# Mutating an antibody Fv against the ATP synthase epsilon chain

The target was the ATP synthase epsilon chain from Alteromonadaceae, and the binder was an antibody Fv, with each chain numbered sequentially.

Target sequence: MNLDILLPNKVFAKHKNVLRVIVETLEGSYGILPNRRDCTAALAPGILTYEIESGKEIYIAIDQGIVVKKGNDVLVSVRQAIQGIGLSQLREAIKAEFLTLDEKQQEIRFAMDKLESSFLQRLTEFSTGAR

Starting design: VH: EVQLVESGGGLVQPGRSLRLSCAASGFTFDVIADHWVRQAPGKGLEWVSGISDDGSNKDYADSVKGRFTISRDNAKNSLYLQMNSLRAEDTALYYCAKDVLTDEDNYILTLYWGQGTLVTVSS VL: DIQMTQSPSSLSASVGDRVTITCRASQSIFLVLNWFQHKPGKAPKLLIYGASILQSGVPSRFSGSGSGTDFTLTISSLQPEDFATYYCQQSISFPLITFGQGTKLEIK

In silico complex, binder last:
Amino acid sequence: MNLDILLPNKVFAKHKNVLRVIVETLEGSYGILPNRRDCTAALAPGILTYEIESGKEIYIAIDQGIVVKKGNDVLVSVRQAIQGIGLSQLREAIKAEFLTLDEKQQEIRFAMDKLESSFLQRLTEFSTGAR
Amino acid sequence: EVQLVESGGGLVQPGRSLRLSCAASGFTFDVIADHWVRQAPGKGLEWVSGISDDGSNKDYADSVKGRFTISRDNAKNSLYLQMNSLRAEDTALYYCAKDVLTDEDNYILTLYWGQGTLVTVSS
Amino acid sequence: DIQMTQSPSSLSASVGDRVTITCRASQSIFLVLNWFQHKPGKAPKLLIYGASILQSGVPSRFSGSGSGTDFTLTISSLQPEDFATYYCQQSISFPLITFGQGTKLEIK
Repeated sequence: MNLDILLPNKVFAKHKNVLRVIVETLEGSYGILPNRRDCTAALAPGILTYEIESGKEIYIAIDQGIVVKKGNDVLVSVRQAIQGIGLSQLREAIKAEFLTLDEKQQEIRFAMDKLESSFLQRLTEFSTGAR
Repeated sequence: EVQLVESGGGLVQPGRSLRLSCAASGFTFDVIADHWVRQAPGKGLEWVSGISDDGSNKDYADSVKGRFTISRDNAKNSLYLQMNSLRAEDTALYYCAKDVLTDEDNYILTLYWGQGTLVTVSS
Repeated sequence: DIQMTQSPSSLSASVGDRVTITCRASQSIFLVLNWFQHKPGKAPKLLIYGASILQSGVPSRFSGSGSGTDFTLTISSLQPEDFATYYCQQSISFPLITFGQGTKLEIK
């Protein structure tokens, strides 16, 4: 699978040859695998985990957003993401950073509107390029 | 023990091209990215470009976008920087560096560095 | 893009002095900050990662602190081998890295 993680104003991370993606949805933890149905889900603040071919697991703290699986492509669009520090610090970051953003939801909603437009454009690009 | 050796530096005229190479030995499976970092005479460290271990995620400093291309060959354990349309301000000592992912804690560290290869761009 | 601003740009100190170098990010980078030592003719050396974690083999006189936008490197008792240029580095958006402009630590 190809994994793209997007913020309102930039590409946060990209990786090819991803074996699985685990996200936290509003309905609980959800696993995304290569040979599974296409899906769209709302993401809750939590840890995104992805596994690469070497067997390593990589952890990213993500805020609210959406995930779309279409064929072999997984597109994650979130308000904020943090990577490169330990899993315990990522969990602390979710508590500290993402709770402190609640009062700025109107500004985030404006950014999410722009992100939704960019997300739809990228999804169209993936559809025309994928198969 | 990981060792990184840069090569391909030299004296070149403005507008010309140069290709840098970085050979790695003493592999670790912890490596998740490679970087080129440069230091111009009398200046600080400047990140130039980075590439993920599978080559799928590449990024460039604004000062080199459109002119430089990073690539890697995993079969040869080599990192490359193709430098086109070179300018005097590209004169620097160019380092390659590698990021590792710590097993227990998920930290990303720019732990391994080469000794650098000198690029001089002058008329 | 995230800008990293170090202070001071240069510093003169004597052996045995306590030295403090600061780094400020233009936006929150949480704890995703590393400190490097760079001496002429040598490769940069990682000192501290995750804002405060000492890299293996680095003397305990080095310490780091801070989170969010404001970070500090401290050398508790300066040694002759500590005269170098020090850089902070952020890496919150893999594989992009940003260095501070550096702090040159010189003998007084």

The starting design lay across the target's strands and an adjoining loop and helix. CDR-H2 met target Lys14, His15 and Lys16, while VH Asp30 and Asp103 formed salt bridges with target Lys56. CDR-H3 ran along the target from Gln83 to Gln89, making backbone hydrogen bonds, and CDR-L1 rested on target Ile85 and the helix beyond it.

Binding was never measured; all structures and outcomes here were computed. Each mutant was made from, and compared with, the best design so far, called the current lead.

## VL F30V

VL Phe30, in CDR-L1, rested on target Ala93 and Glu97. In a word, the predicted effect of F30V was neutral. Valine reached the same residues, suggesting that this patch did not need an aromatic ring. The starting design remained the current lead.

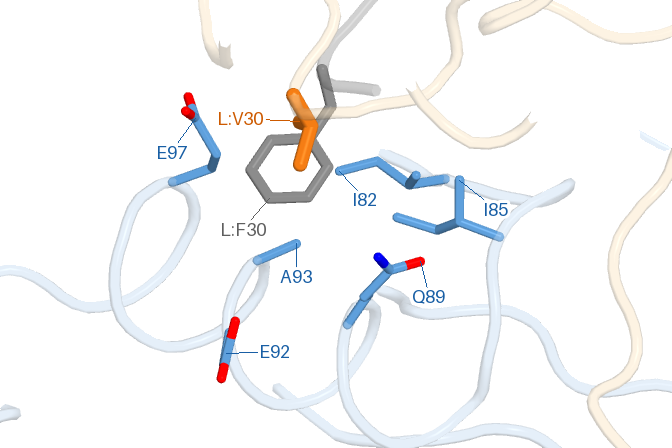
VL F30V near target Ala93 and Glu97, with the old side chain gray, the new one orange and target residues blue. Here and below, any dashes link polar atoms that lie close in one sampled model; some don't hold up in repeat predictions, and the text doesn't count them.

## VL F94P

VL Phe94, in CDR-L3, only grazed target Phe12 and Gln83. Against the target, the F94P mutant was predicted to perform better than the current lead. Proline settled against Gln83, which VH Ile108 released, and VH Leu101 gained contact with target Lys56. The compact ring may have fitted more closely while stiffening the loop. F94P was carried forward.

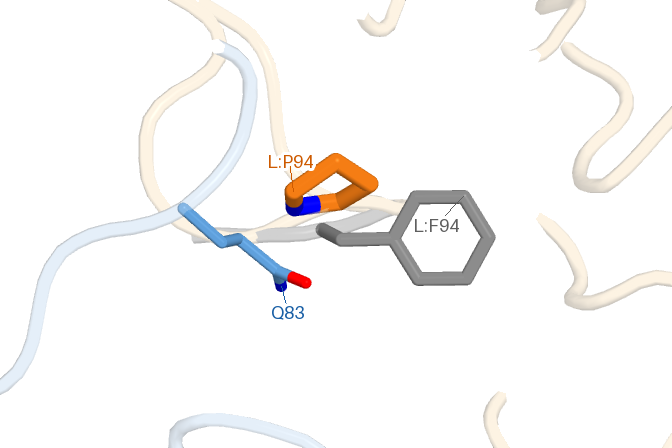
VL F94P beside target Gln83.

## VH N57Y and VL G50L

VH Asn57, in CDR-H2, lay against target Lys14, and VL Gly50, in CDR-L2, scarcely reached target Ile85. With N57Y/G50L, the predicted strength of binding shrank. Tyrosine added packing and a backbone hydrogen bond at target Val11, and leucine met Ile85 and Gln89. However, VH Asn106 lost its hold on target Glu57 and Tyr59, and VL Leu31 left Gln89. Either larger side chain could have displaced its neighbors, and neither was kept.

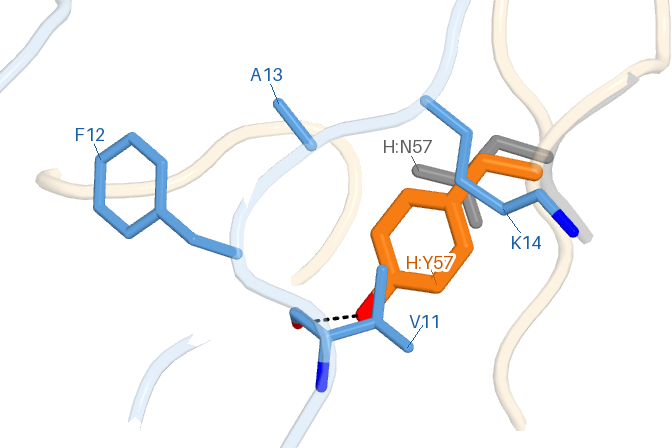
VH N57Y beside target Val11 through Lys14.

## VL F30M/P94I

In the current lead, VL Phe30 touched target Ile82 and Glu97, and VL Pro94 sat against Gln83. In terms of modelled binding, the F30M/P94I mutant was impaired. Methionine kept the old contacts and added Ala93, but isoleucine only brushed Phe12 and Gln83, as the original phenylalanine had. Losing proline was a plausible cause, although the mutations were not separated. Both were dropped.

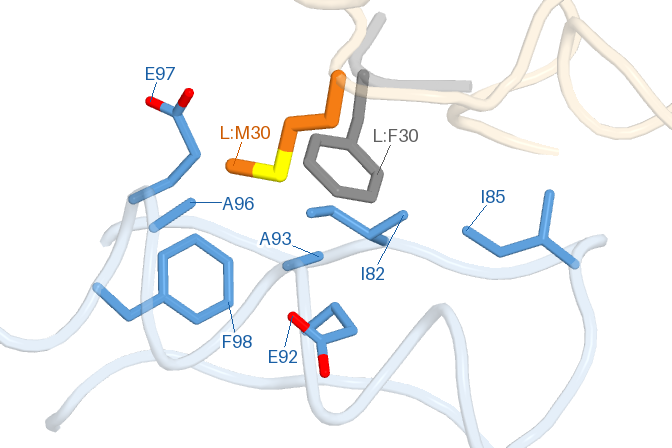
VL F30M near target Ile82, Ala93 and Glu97.

## VH F29D/N57L

VH Phe29, in CDR-H1, made only glancing contact with target Ser54 and Lys56, while VH Asn57 lay against Lys14. The one-word prediction for F29D/N57L was "better". Aspartate had no lasting target contact, whereas leucine spread over Val11, Ala13 and Lys14. A medium-sized nonpolar group probably suited this strand surface, including the hydrocarbon stem of the lysine, but an indirect contribution from Asp29 could not be excluded. Both mutations entered the current lead.

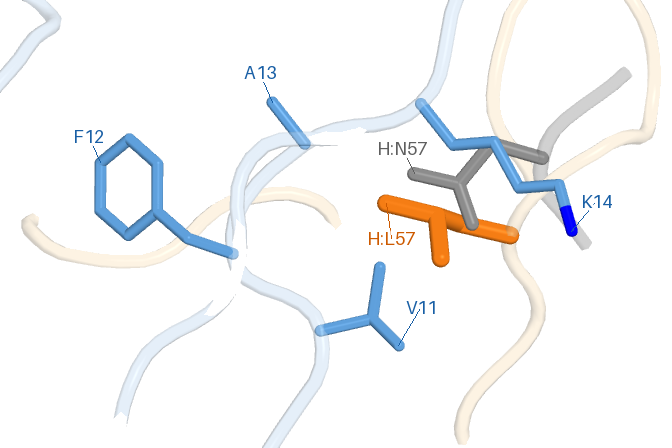
VH N57L beside target Val11, Ala13 and Lys14.

## VH S56R and VL F30V

VH Ser56, in CDR-H2, nestled against target Lys14 and hydrogen-bonded to its backbone; VL Phe30 touched Ala93. The S56R/F30V mutant performed worse than the current lead in the prediction. Arginine lay along Lys14 and Lys16, giving up the hydrogen bond and bringing positive charge close to Lys14. Valine touched Ile82 and Ala93, and VH Tyr107 lost its packing on Gln89. Because F30V alone had been neutral in the starting design, arginine was the likelier cause. The pair was discarded.

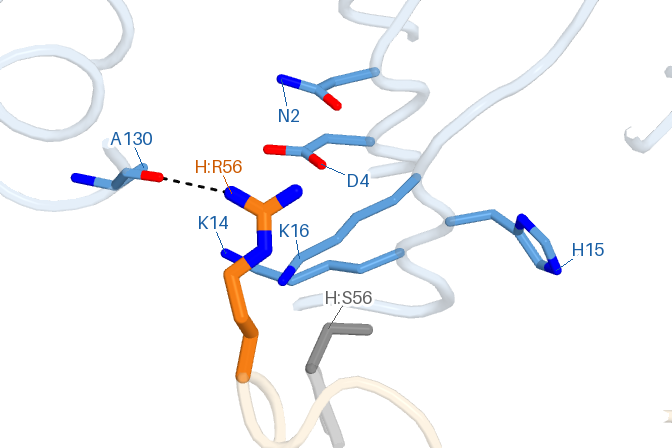
VH S56R among target Lys14, His15 and Lys16.

## VL F30Q

VL Phe30, still resting on target Ala93, was next replaced by glutamine. The computed strength of binding fell. Glutamine touched Ile82, Ala93 and Glu97 and hydrogen-bonded to the last, but packing was lost between VH Asp30 and target Lys56 and between VH Tyr107 and target Gln89. A long polar side chain may have suited this partly nonpolar patch poorly, despite the new bond. Phenylalanine stayed.

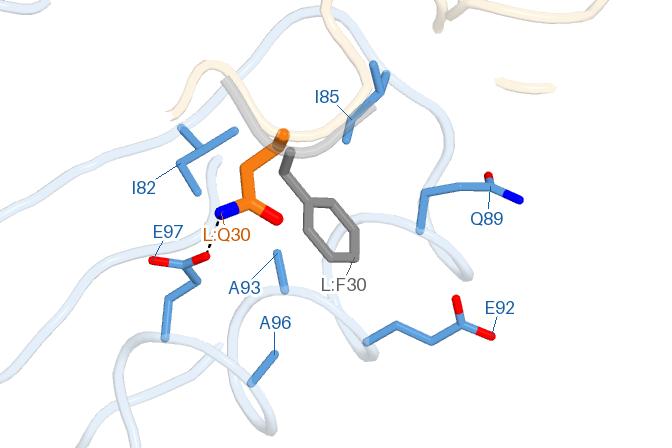
VL F30Q near target Ile82, Ala93 and Glu97.

## VH S56H/I108L

VH Ser56 was hydrogen-bonded to the backbone of target Lys14. VH Ile108, in CDR-H3, lay on target Gln83 and Gly84 and made a backbone hydrogen bond with Gly84. Predicted binding of the S56H/I108L mutant was severely impaired. Histidine touched Lys14 and Lys16 without serine's hydrogen bond, and VH Leu57 slipped off Lys14. Leu108 held Gly84 but lost Gln83. As with arginine, a bulky residue at 56 may have disturbed CDR-H2, though the altered branching at 108 could also have mattered. Neither was retained.

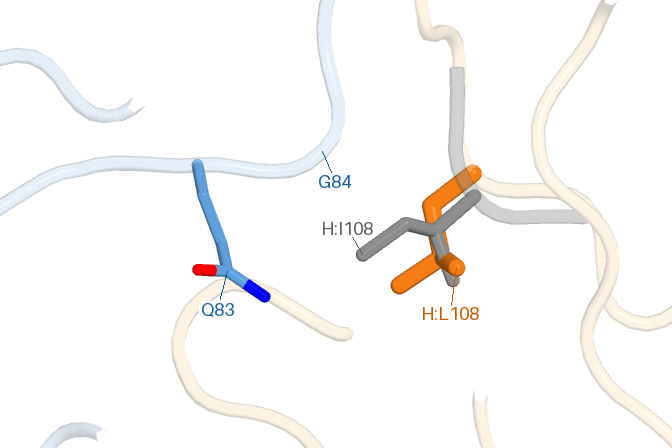
VH I108L beside target Gln83 and Gly84.

## VL S93T

VL Ser93, in CDR-L3, hydrogen-bonded to target Lys10. Put briefly, S93T was predicted to be neutral. Threonine lost that bond and leaned on target Phe12 instead, so a nonpolar contact may have offset an exposed polar one. The current lead kept serine.

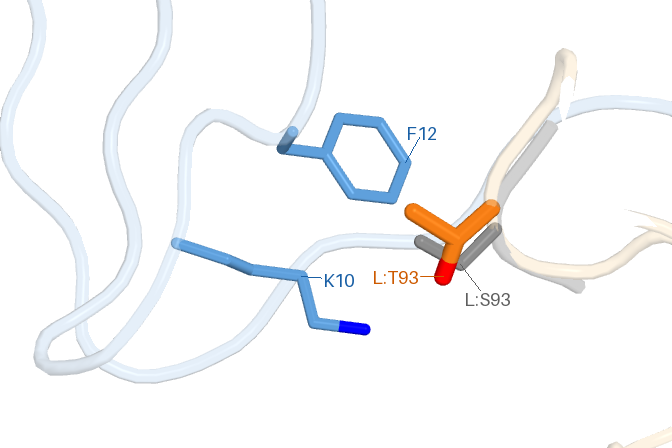
VL S93T beside target Lys10 and Phe12.

## VH T102I/N106G

In CDR-H3, the backbone of VH Thr102 hydrogen-bonded to target Lys56, and VH Asn106 lay against Tyr59. The T102I/N106G mutant was predicted to outperform the current lead. Isoleucine made no persistent target contact, and glycine merely skimmed Tyr59 and Ile85, so the local contacts did not explain the gain. Elsewhere, VH Asp30 gained packing on target Ile52 and a hydrogen bond to Ser54, and VH Ser56 reached Lys16. A reshaped CDR-H3 may have let the other loops seat better. The mutations were carried forward together.

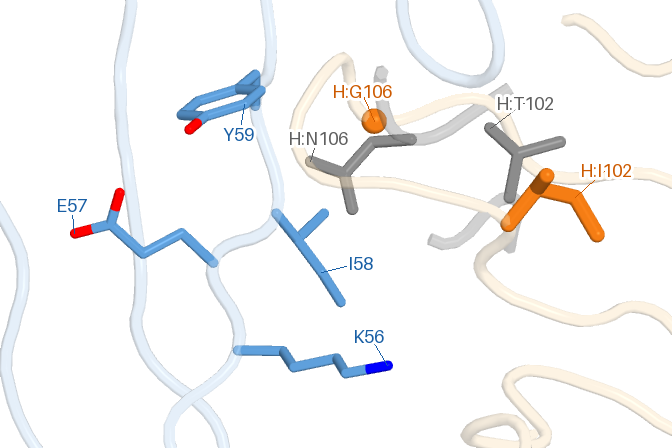
VH N106G and T102I beside target Lys56 through Tyr59.

## VH D29E/Y107N

VH Asp29 had no stable target contact, while VH Tyr107, in CDR-H3, covered target Ile85, Gly86 and Gln89 and hydrogen-bonded to Gln89. For D29E/Y107N, the predicted strength of binding held about steady. Glutamate also stayed clear of the target. Asparagine kept Ile85 and bonded to the Gly86 backbone, perhaps compensating for the missing ring. VH Asp30 lost its salt bridge to target Lys56, with no evident net cost. The current lead stood.

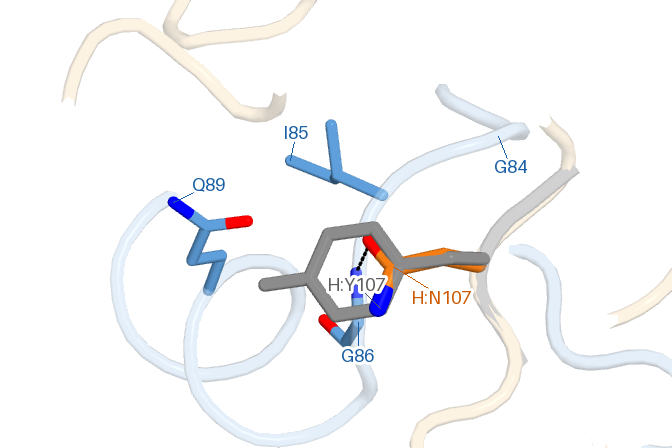
VH Y107N beside target Ile85, Gly86 and Gln89.

## VL V32I

VL Val32, in CDR-L1, sat against target Ile85. Modelled binding of the V32I mutant was impaired. Isoleucine additionally reached Ile82, but VL Ser93 lost its packing on target Phe12, and VH Ser56 left Lys16. Even one extra carbon may have nudged the Fv out of position. Valine was retained.

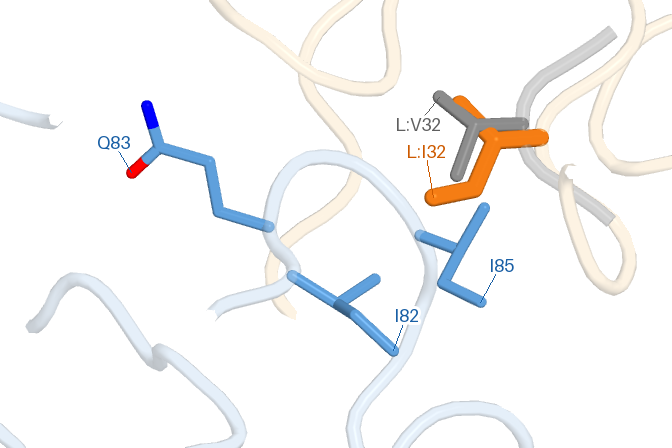
VL V32I beside target Ile82 and Ile85.

## VL I92L

VL Ile92, in CDR-L3, rested on target Ile82. "Neutral" summed up the prediction for I92L. Leucine made the same contact, suggesting that nonpolar bulk mattered more here than the position of the branch. The mutation was not adopted.

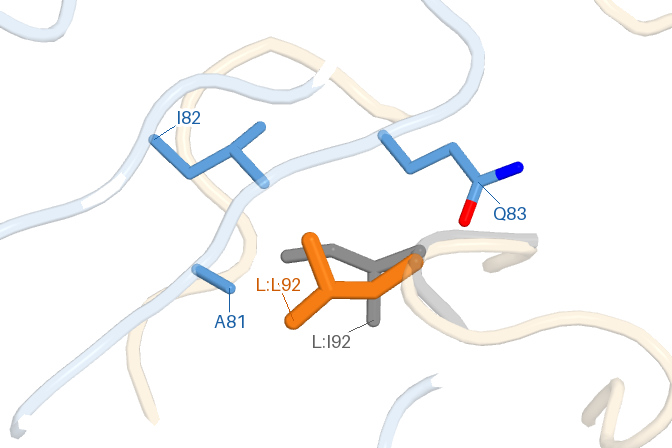
VL I92L near target Ala81, Ile82 and Gln83.

## VL F30T

VL Phe30 now touched target Glu97. Against the target, the F30T mutant was predicted to be on par with the current lead. Threonine contacted Ile82, Ala93 and Glu97. Like valine, it is short and beta-branched, a shape this site appeared to tolerate better than the longer glutamine. The current lead was unchanged.

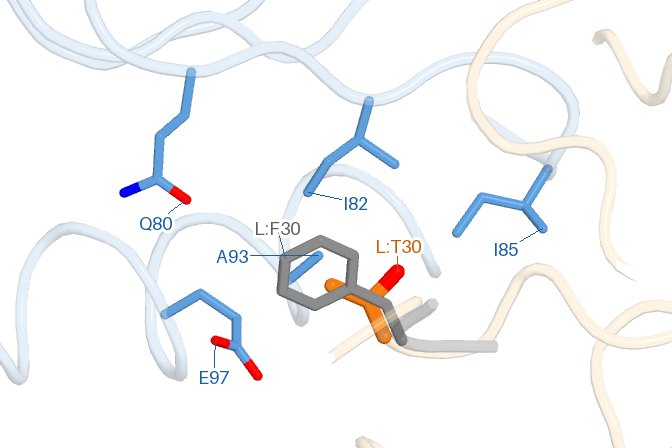
VL F30T near target Ile82, Ala93 and Glu97.

## VH L101W

VH Leu101, in CDR-H3, leaned on target Lys56. With L101W, the computed strength of binding declined. Tryptophan extended across Lys56, Glu57 and Ile58, but VH Asp30 lost its contacts with target Ile52 and Ser54. The large indole probably gained its surface at the expense of CDR-H1. Leucine was kept.

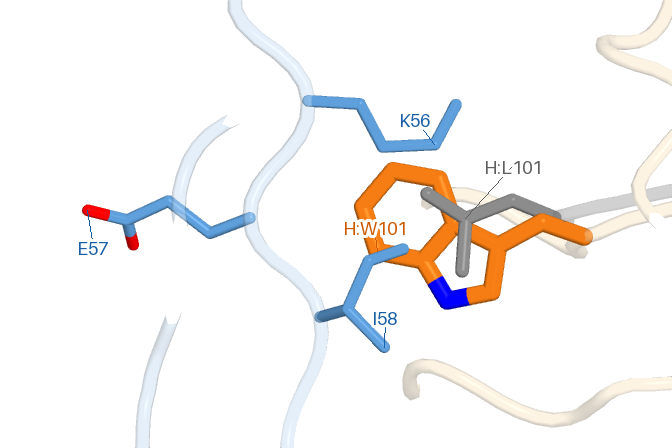
VH L101W beside target Lys56, Glu57 and Ile58.

## The final design and what the target favors

The best design carried VH F29D/N57L/T102I/N106G and VL F94P. It was predicted to bind far better than the starting design, with a confidently modelled interface.

Final design: VH: EVQLVESGGGLVQPGRSLRLSCAASGFTDDVIADHWVRQAPGKGLEWVSGISDDGSLKDYADSVKGRFTISRDNAKNSLYLQMNSLRAEDTALYYCAKDVLIDEDGYILTLYWGQGTLVTVSS VL: DIQMTQSPSSLSASVGDRVTITCRASQSIFLVLNWFQHKPGKAPKLLIYGASILQSGVPSRFSGSGSGTDFTLTISSLQPEDFATYYCQQSISPPLITFGQGTKLEIK

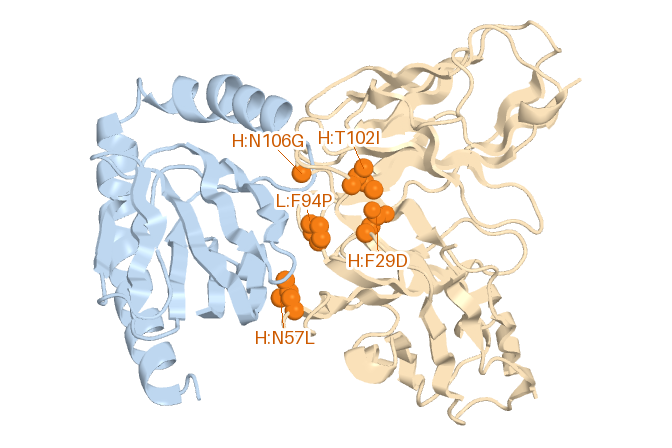
The whole final complex, with the target pale blue, the binder pale orange and side chains that differ from the start as orange spheres.

Along the target's strands, the predictions favored small polar or acidic side chains. VH Asp30 engaged target Ile52, Ser54 and Lys56, while VH Asp53, Asp54 and Ser56 hydrogen-bonded to the stretch from Lys14 to Lys16. Leucine suited VH 101, against target Lys56. VH Leu57 arrived in a favorable pair but was not among the final contacts, so its role remained uncertain, as did the separate roles of VH Asp29, Ile102 and Gly106.

At the target's loop and helix, the predictions favored backbone pairing surrounded by compact nonpolar groups. VH Asp105 and Ile108 bonded to the backbones of target Leu87 and Gly84. VL Val32 covered target Ile85, VL Pro94 met Gln83, and either isoleucine or leucine served at VL 92 against Ile82. VL 30 accepted phenylalanine, valine or threonine, VL 93 serine or threonine, and VH 107 tyrosine or, alongside D29E, asparagine.

The predictions argued against extra bulk at VL 32 and VH 101 and against glutamine at VL 30. Less certainly, since the evidence came from paired mutations, they disfavored large or positive residues at VH 56 and the loss of VL Pro94. Extra contacts at a mutated position were a poor guide, because they often came with losses elsewhere in the interface.